Biochemist: A tyrosine stands out on the helical site of this target, the sensor of an ECF-type sigma factor from Tenacibaculum maritimum. We begin with a 63-residue minibinder.

Target: MTKYDRIMGKTTIITIIFTLFLCRTTMLGQAKKGSKEKIRAYKIAYLTERLDLTEKEASKFWPLYNKYDKAVNELRHESKFKLKKRIAKQGGIAALNESKAKDLFFKIRSLNQQINQISENFYNQLPQILSYKKIIKLEISEREFHRKLIRKLRNKRNFK

Starting binder: MTKEERERMLEMYLRWDAKTPEGVESLKNQLEALKSDAGNPEARTIMRLLRKVLPEAAREAAQ

This is the structural model for those sequences.
């Protein structure tokens, strides 16, 4: 018996209505998260095979990697999804005035810079945990996984 | 690394990740999402490991 849910230890009639709302929101977020979470599951399995970490290395590496990977993916999602949605709401790129286009340009540059900073901070911490050979293997494996992911997405489009 | 060693290391990662509420939620979402890929042997392996780990983590969290 696991649930409490009493999650809601403060349950009342209002809580019932609130719970129904949360279920709907969770389902929508879960569908979107589900694509990202599936990719993450494959990536972790792939890296587990490629890095050949000892148990000691793994216990230190994975908490650090998980934090890094989450932060980068959230910024990439914001960069790609929210900016694309904002442009579509305005009627496409041609409908943007120059002031809004300028703001968007600098937002994109800022997001890219933030991603680079997070990545550098992560890789600068790795020599305390991993040999440089494993760090290089991680960097190569990330690119290889990305290439495999892109190839898989192209194959799905070809069946449409 | 052999297939058995890879699975043991991945299971260890999953058990470690399942020790926090955030990790459990992520792993549940991963399991649900992988169902759409059930024809993929890699997805089936990951799902099998998740189905092994998640009930145990849920019982421990309830205590």
């Amino acid at each position: 018996m696991t649930k409490y849910d009493r999650i809601m230890g403060k349950t009342t009639i209002i809580t019932i209505i609130f719970t129904l709302f949360l279920c709907r929101t969770t389902m929508l977020g879960q569908a979107k998260k589900g694509s990202k979470e599936k990719i993450r599951a494959y990536k972790i399995a792939y890296l587990t095979e490629r890095l050949d970490l000892t148990e000691k290395e793994a216990s230190k590496f994975w908490p650090l990697y998980n934090k890094y990977d989450k932060a980068v993916n959230e910024l990439r999602h914001e960069s790609k999804f929210k900016l694309k949605k904002r442009i579509a709401k305005q009627g496409g790129i041609a409908a943007l005035n120059e002031s809004k286009a300028k703001d968007l340009f600098f937002k994109i540059r800022s997001l890219n810079q933030q991603i680079n900073q997070i990545s550098e901070n992560f890789y600068n911490q790795l020599p305390q945990i991993l040999s440089y050979k494993k760090i290089i293997k991680l960097e190569i494996s990330e690119r290889e996984f990305h290439r495999k992911l892109i190839r898989k997405l192209r194959n799905k489009r070809n069946f449409k | 690394m052999t297939k058995e060693e890879r699975e043991r290391m991945l299971e260890m990662y999953l058990r470690w990740d399942a020790k926090t509420p955030e990790g459990v939620e992520s792993l549940k979402n991963q399991l649900e999402a992988l169902k759409s890929d059930a024809g993929n042997p890699e997805a089936r392996t990951i799902m099998r490991l998740l189905r092994k780990v998640l009930p145990e983590a849920a019982r421990e969290a309830a205590q």

How do they meet?

Structural biologist: The binder's second and third helices surround that tyrosine, target Tyr42, while its first helix reaches from target Glu49 to Trp62 and Asn66. All structures and effects on binding here are computed, with nothing measured.

Biochemist: What does Met12 to Tyr do in the binder's first helix?

Structural biologist: It is expected to hurt. Methionine lies against target Glu55, whereas tyrosine rests on Ala58 and Ser59. A rigid ring may fit here less well than a flexible chain. We keep the starting design.

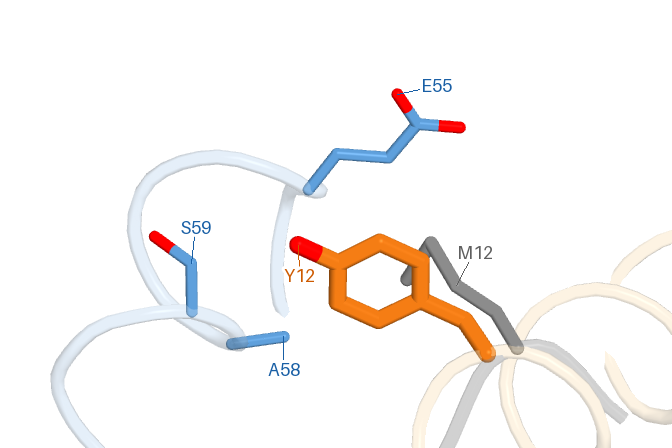
Met12 to Tyr near target Glu55, Ala58 and Ser59, with the old side chain gray, the new one orange and target residues blue. Dashes in these pictures mark polar contacts in a single prediction; the text follows the consensus of the predictions, so the two can differ.

Biochemist: And Ala33 to Gly, in the second helix?

Structural biologist: The modelled interaction gets stronger, making this the current lead. Alanine sits against target Gly34, while glycine only grazes Lys33, Gly34 and Lys38. Binder Asn40 also loses its hydrogen bond to target Tyr42. Removing the methyl may ease a tight approach, though the contacts show no obvious gain.

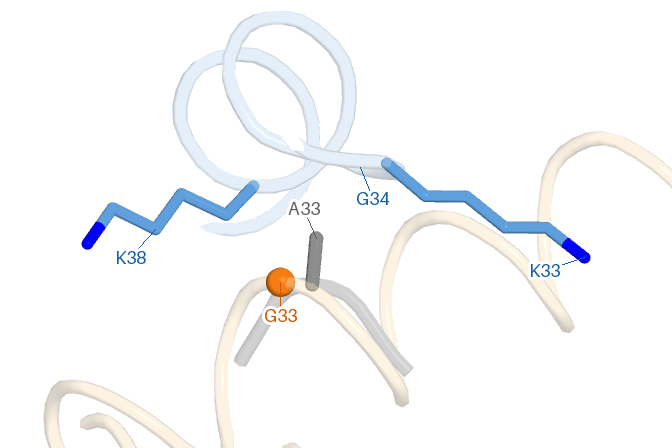
Ala33 to Gly beside target Lys33, Gly34 and Lys38.

Biochemist: What about Gln30 to Glu with Asn40 to Ser?

Structural biologist: That design scores far below the current lead, with no reliable placement on the target. In the lead, Gln30 lies against target Glu37 and Ala41, and the loop residue Asn40 just brushes Tyr42. A negative charge beside Glu37 could be repelled, but the two edits cannot be separated.

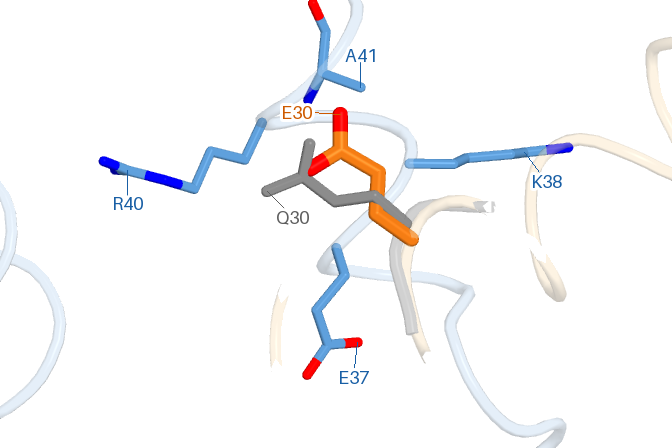
Gln30 to Glu, laid onto the earlier pose, with target Glu37, Lys38, Arg40 and Ala41.

Biochemist: Back in the first helix, how do Met9 to Leu and Trp16 to Ala fare?

Structural biologist: The modelled interaction gets weaker. Leucine keeps methionine's contact with target Glu55, but alanine reaches only Pro63, where tryptophan also covered Trp62. Binder Tyr13 loses its hydrogen bond to target Asn66, and binder Asp17 gains one. Losing the large aromatic surface is a plausible cause, though unproven.

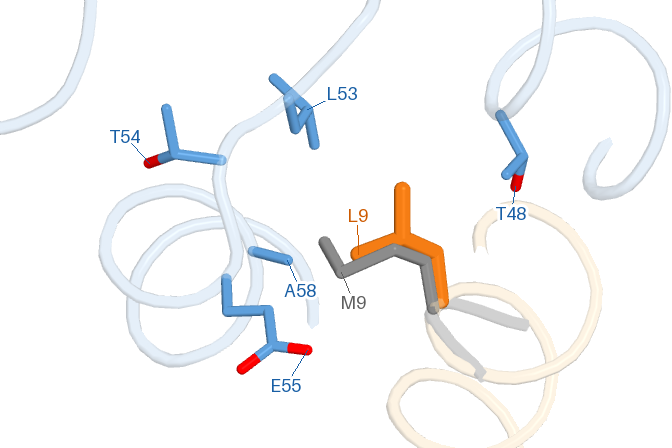
Met9 to Leu, with the old binder laid onto the new pose, near target Thr48, Leu53, Thr54, Glu55 and Ala58.

Biochemist: Suppose we combine Met1 to Asn and Leu10 to Asn?

Structural biologist: Those are expected to hurt badly. The terminal residue goes from resting on target Asp52 to skimming it and Glu49, and binder Arg6 loses its salt bridge to Glu49. Asn10 still meets target Ala45, but a polar amide probably suits that methyl group less than leucine does.

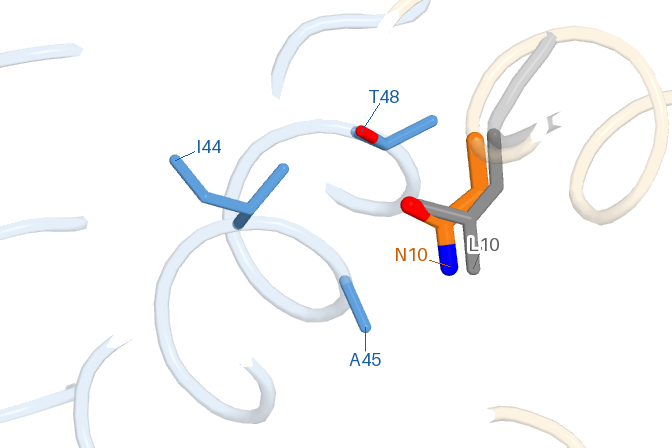
Leu10 to Asn beside target Ile44, Ala45 and Thr48.

Biochemist: How about Glu22 to Leu with Asn40 to Tyr?

Structural biologist: The design scores about level with the current lead, which stays. Neither residue at position 22, in the second helix, holds a lasting target contact. Tyr40 trades asparagine's faint touch on target Tyr42 for contact with Lys156, without evident benefit.

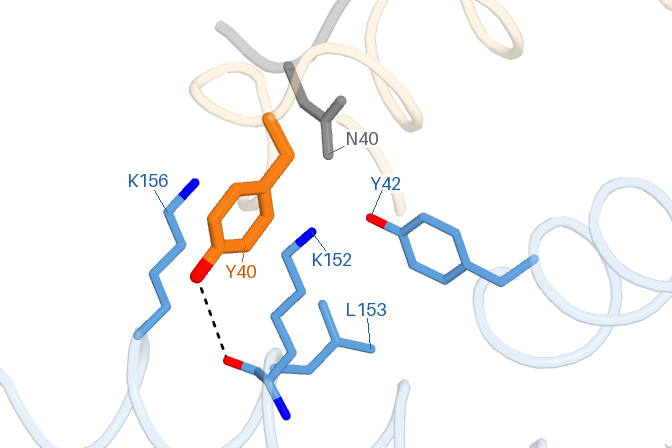
Asn40 to Tyr among target Tyr42, Lys152, Leu153 and Lys156.

Biochemist: What happens with Arg8 to Lys and Asp37 to Ala?

Structural biologist: The modelled interaction gets much weaker, and the binder's position becomes uncertain. In the lead, Arg8 forms a salt bridge with target Glu55, while Asp37 in the second helix pairs with Lys38 and hydrogen-bonds to Tyr42. Lysine preserves a charge and alanine removes one, so I suspect position 37 more.

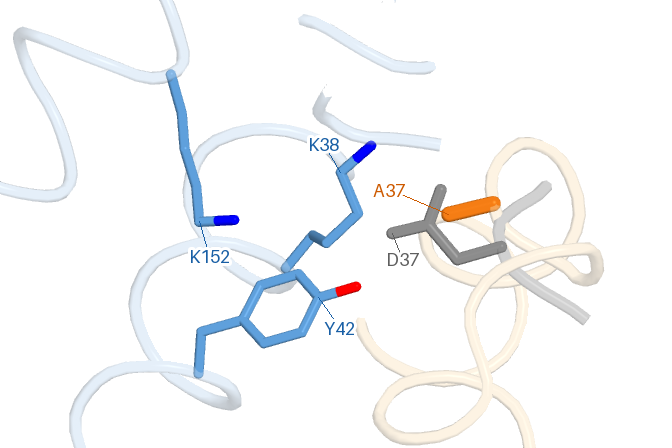
Asp37 to Ala near target Lys38, Tyr42 and Lys152.

Biochemist: And Leu10 to Tyr alone?

Structural biologist: It scores below the current lead. The ring keeps leucine's contact with target Ala45 and adds Ile44, yet the salt bridge from binder Arg6 to target Glu49 disappears. Together with the asparagine design, this suggests a preference for a medium-sized, nonpolar side chain.

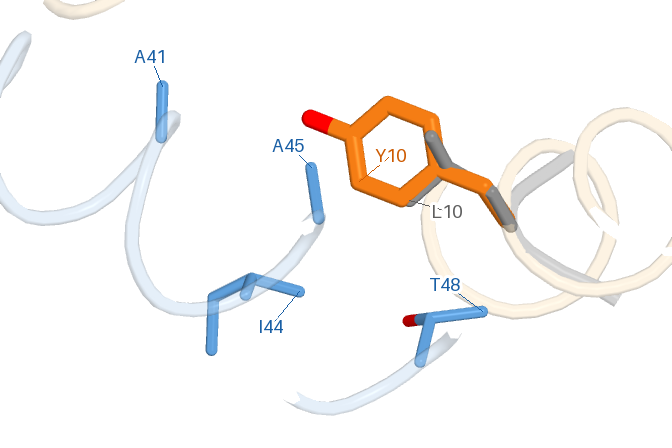
Leu10 to Tyr with target Ala41, Ile44, Ala45 and Thr48.

Biochemist: What does Glu32 to Leu do in the second helix?

Structural biologist: It is expected to make little difference, so we keep the current lead. Glutamate scarcely reaches target Lys33, and leucine settles against it. Nonpolar contact with a flexible lysine may simply be worth little.

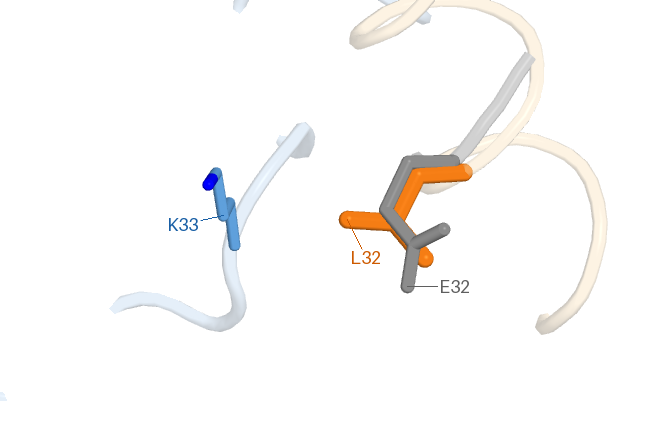
Glu32 to Leu beside target Lys33.

Biochemist: How do Met1 to Arg and Gln30 to His compare?

Structural biologist: They score far below the current lead, and no dependable arrangement emerges. The lead has Met1 against target Asp52 and Gln30 against Glu37 and Ala41. Histidine is normally mostly uncharged, so repulsion cannot explain both Gln30 designs. Glutamine's shape may matter, although a second edit clouds each result.

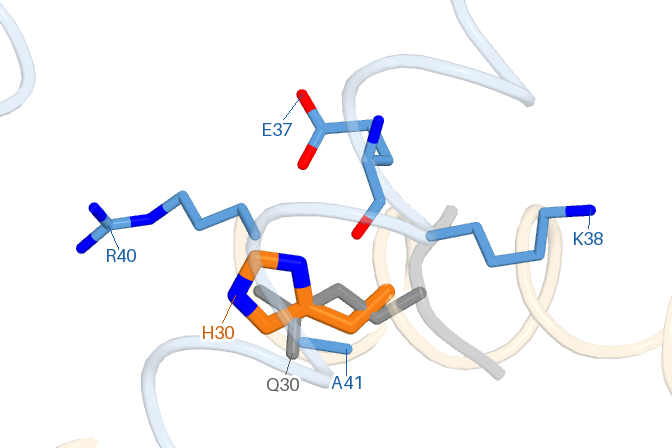
Gln30 to His near target Glu37, Lys38, Arg40 and Ala41.

Biochemist: What of Asp37 to Pro with Ile46 to Met?

Structural biologist: They are expected to hurt severely, and the prediction cannot settle on a complex. Proline lacks the carboxylate that engages target Lys38 and Tyr42, and it can distort a helix. Ile46, in the third helix, covers target Ala41, Tyr42 and Ala45, which methionine might fit differently. Either edit could be responsible.

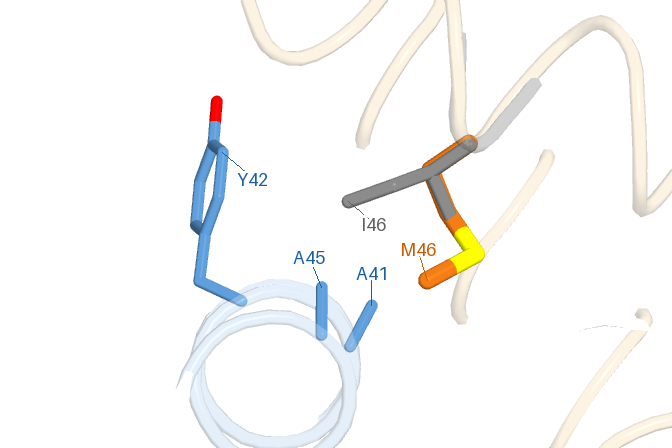
Ile46 to Met, laid onto the earlier pose, with target Ala41, Tyr42 and Ala45.

Biochemist: And Met9 to Lys with Ala43 to Gly?

Structural biologist: The modelled interaction gets stronger, and this becomes the current lead. Where methionine touched target Glu55, lysine forms a salt bridge with Asp52 and hydrogen-bonds to the Leu53 backbone. Position 43, in the third helix, largely withdraws from target Tyr42, while binder Asn40 regains its hydrogen bond there. Binder Ser26 gains one to target Glu37. A positive charge plausibly suits the acidic loop, but glycine may share the credit.

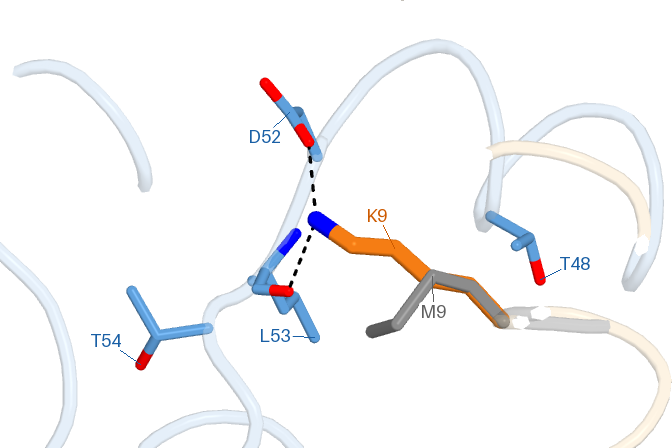
Met9 to Lys, with the old binder laid onto the new pose, near target Thr48, Asp52, Leu53 and Thr54.

Biochemist: What comes of Glu22 to Met and Ser26 to Lys in the second helix?

Structural biologist: This design scores below the current lead. Position 22 again has no stable partner. Lys26 leans on target Glu37 without keeping serine's hydrogen bond, and binder Trp16 loses contact with target Asn66. Nearby opposite charges do not guarantee a salt bridge.

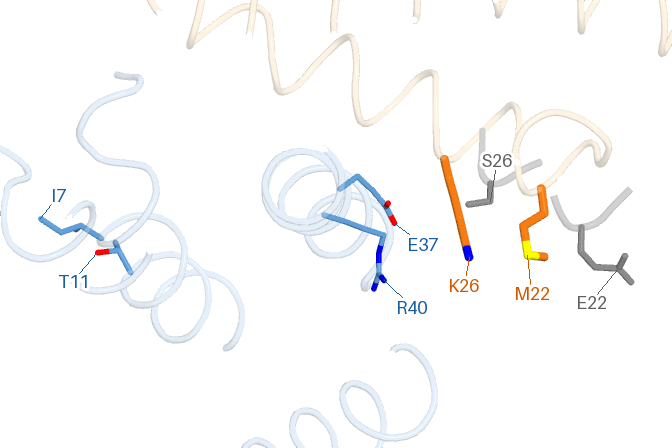
Ser26 to Lys and Glu22 to Met, with target Ile7, Thr11, Glu37 and Arg40.

Biochemist: And Pro21 to Met, in the same helix?

Structural biologist: It is expected to hurt, although neither residue holds on to the target. Binder Glu22 gains a salt bridge to target Lys70, but binder Trp16 parts from target Asn66, and the Ser26 hydrogen bond to target Glu37 goes. Proline may help set the geometry where this helix begins.

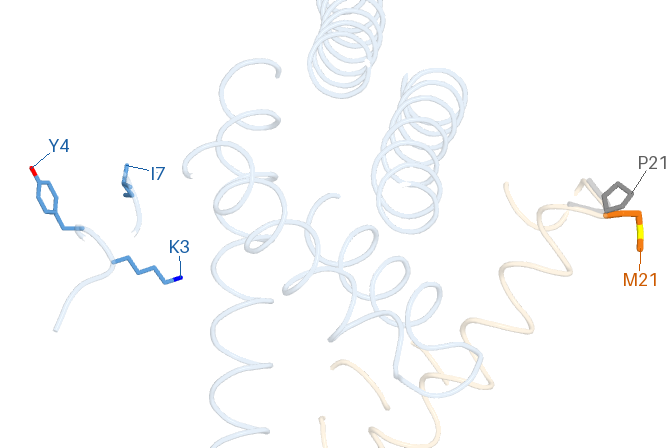
Pro21 to Met with target Lys3, Tyr4 and Ile7.

Biochemist: What about Tyr13 to Asn with Asp17 to Met, in the first helix?

Structural biologist: The pair scores above the current lead and replaces it. Tyr13 lay against target Ile44, Trp62 and Asn66, hydrogen-bonding to Arg40 and Asn66, while Asp17 hardly reached Asn66. Now the binder shifts. Asn13 meets target Thr48 and Trp62, hydrogen-bonding to the latter. Met17 covers Ile44 and Trp62, and its backbone hydrogen-bonds to Asn66.

Binder Trp16 gains a hydrogen bond to target Glu55, while Met1 loses its contacts and Lys9 its bond to the target backbone. Methionine seems to take over tyrosine's nonpolar role, so the edits may depend on each other.

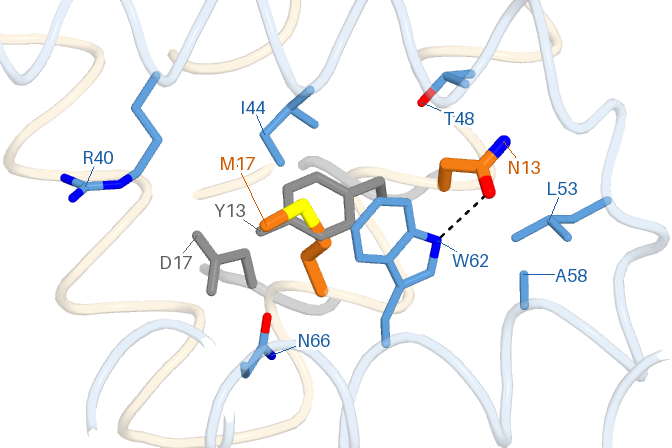
Tyr13 to Asn and Asp17 to Met among target Arg40, Ile44, Thr48, Leu53, Ala58, Trp62 and Asn66.

Biochemist: And Leu34 to Ile with Asn40 to Gly?

Structural biologist: The modelled interaction stays about the same, and the current lead stands. Isoleucine in the second helix only skims target Lys38, Ala41 and Tyr42, where leucine sat snugly. Binder positions 37 and 40 lose their hydrogen bonds to Tyr42. Possibly in compensation, Asp37 gains a salt bridge to target Lys38, and the backbone of binder Ala38 bonds to Tyr42.

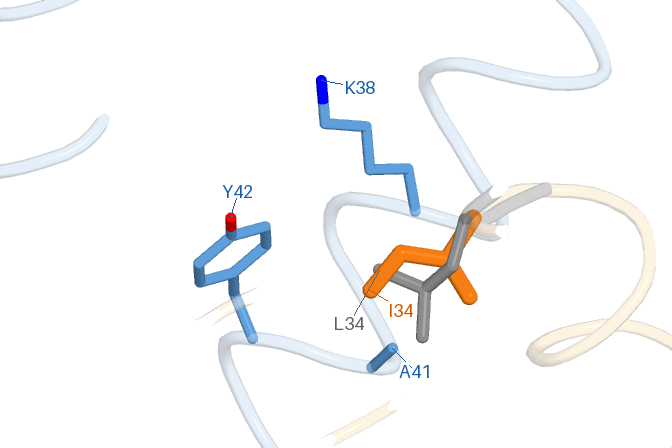
Leu34 to Ile beside target Lys38, Ala41 and Tyr42.

Biochemist: Which design is best overall?

Structural biologist: The one carrying Met9 to Lys, Tyr13 to Asn, Asp17 to Met, Ala33 to Gly and Ala43 to Gly. It scores far above the start, with a confidently predicted interface.

Final binder: MTKEERERKLEMNLRWMAKTPEGVESLKNQLEGLKSDAGNPEGRTIMRLLRKVLPEAAREAAQ

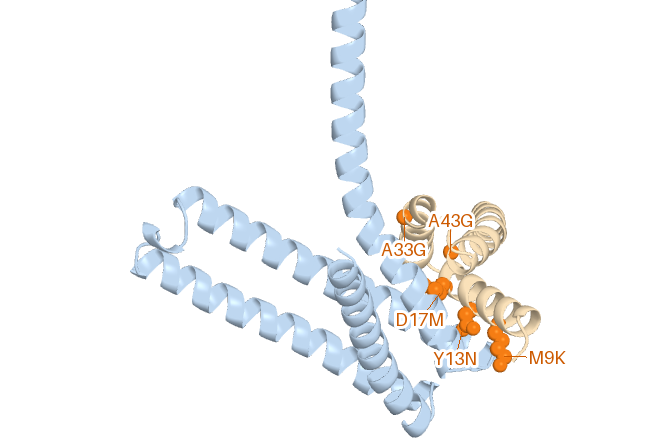
The final complex, with the target pale blue, the binder pale orange and side chains that differ from the start as orange spheres.

Biochemist: So what does this target want from a binder?

Structural biologist: The predictions favor nonpolar cover from binder Leu34 and Ile46 around target Ala41 and Tyr42, Leu10 over Ala45, and Trp16 and Met17 against Trp62, with a small polar Asn13 alongside. Binder Arg6 and Lys9 supply positive charges for target Glu49 and Asp52. They also favor keeping binder Gln30, Asp37 and Ser26, though that evidence comes from paired edits, and having glycine at 33 and perhaps 43.

They disfavor tyrosine at binder positions 10 and 12, replacing Pro21 with methionine, and probably asparagine at 10. Extra contact from positions 32 or 40 brings no clear predicted gain.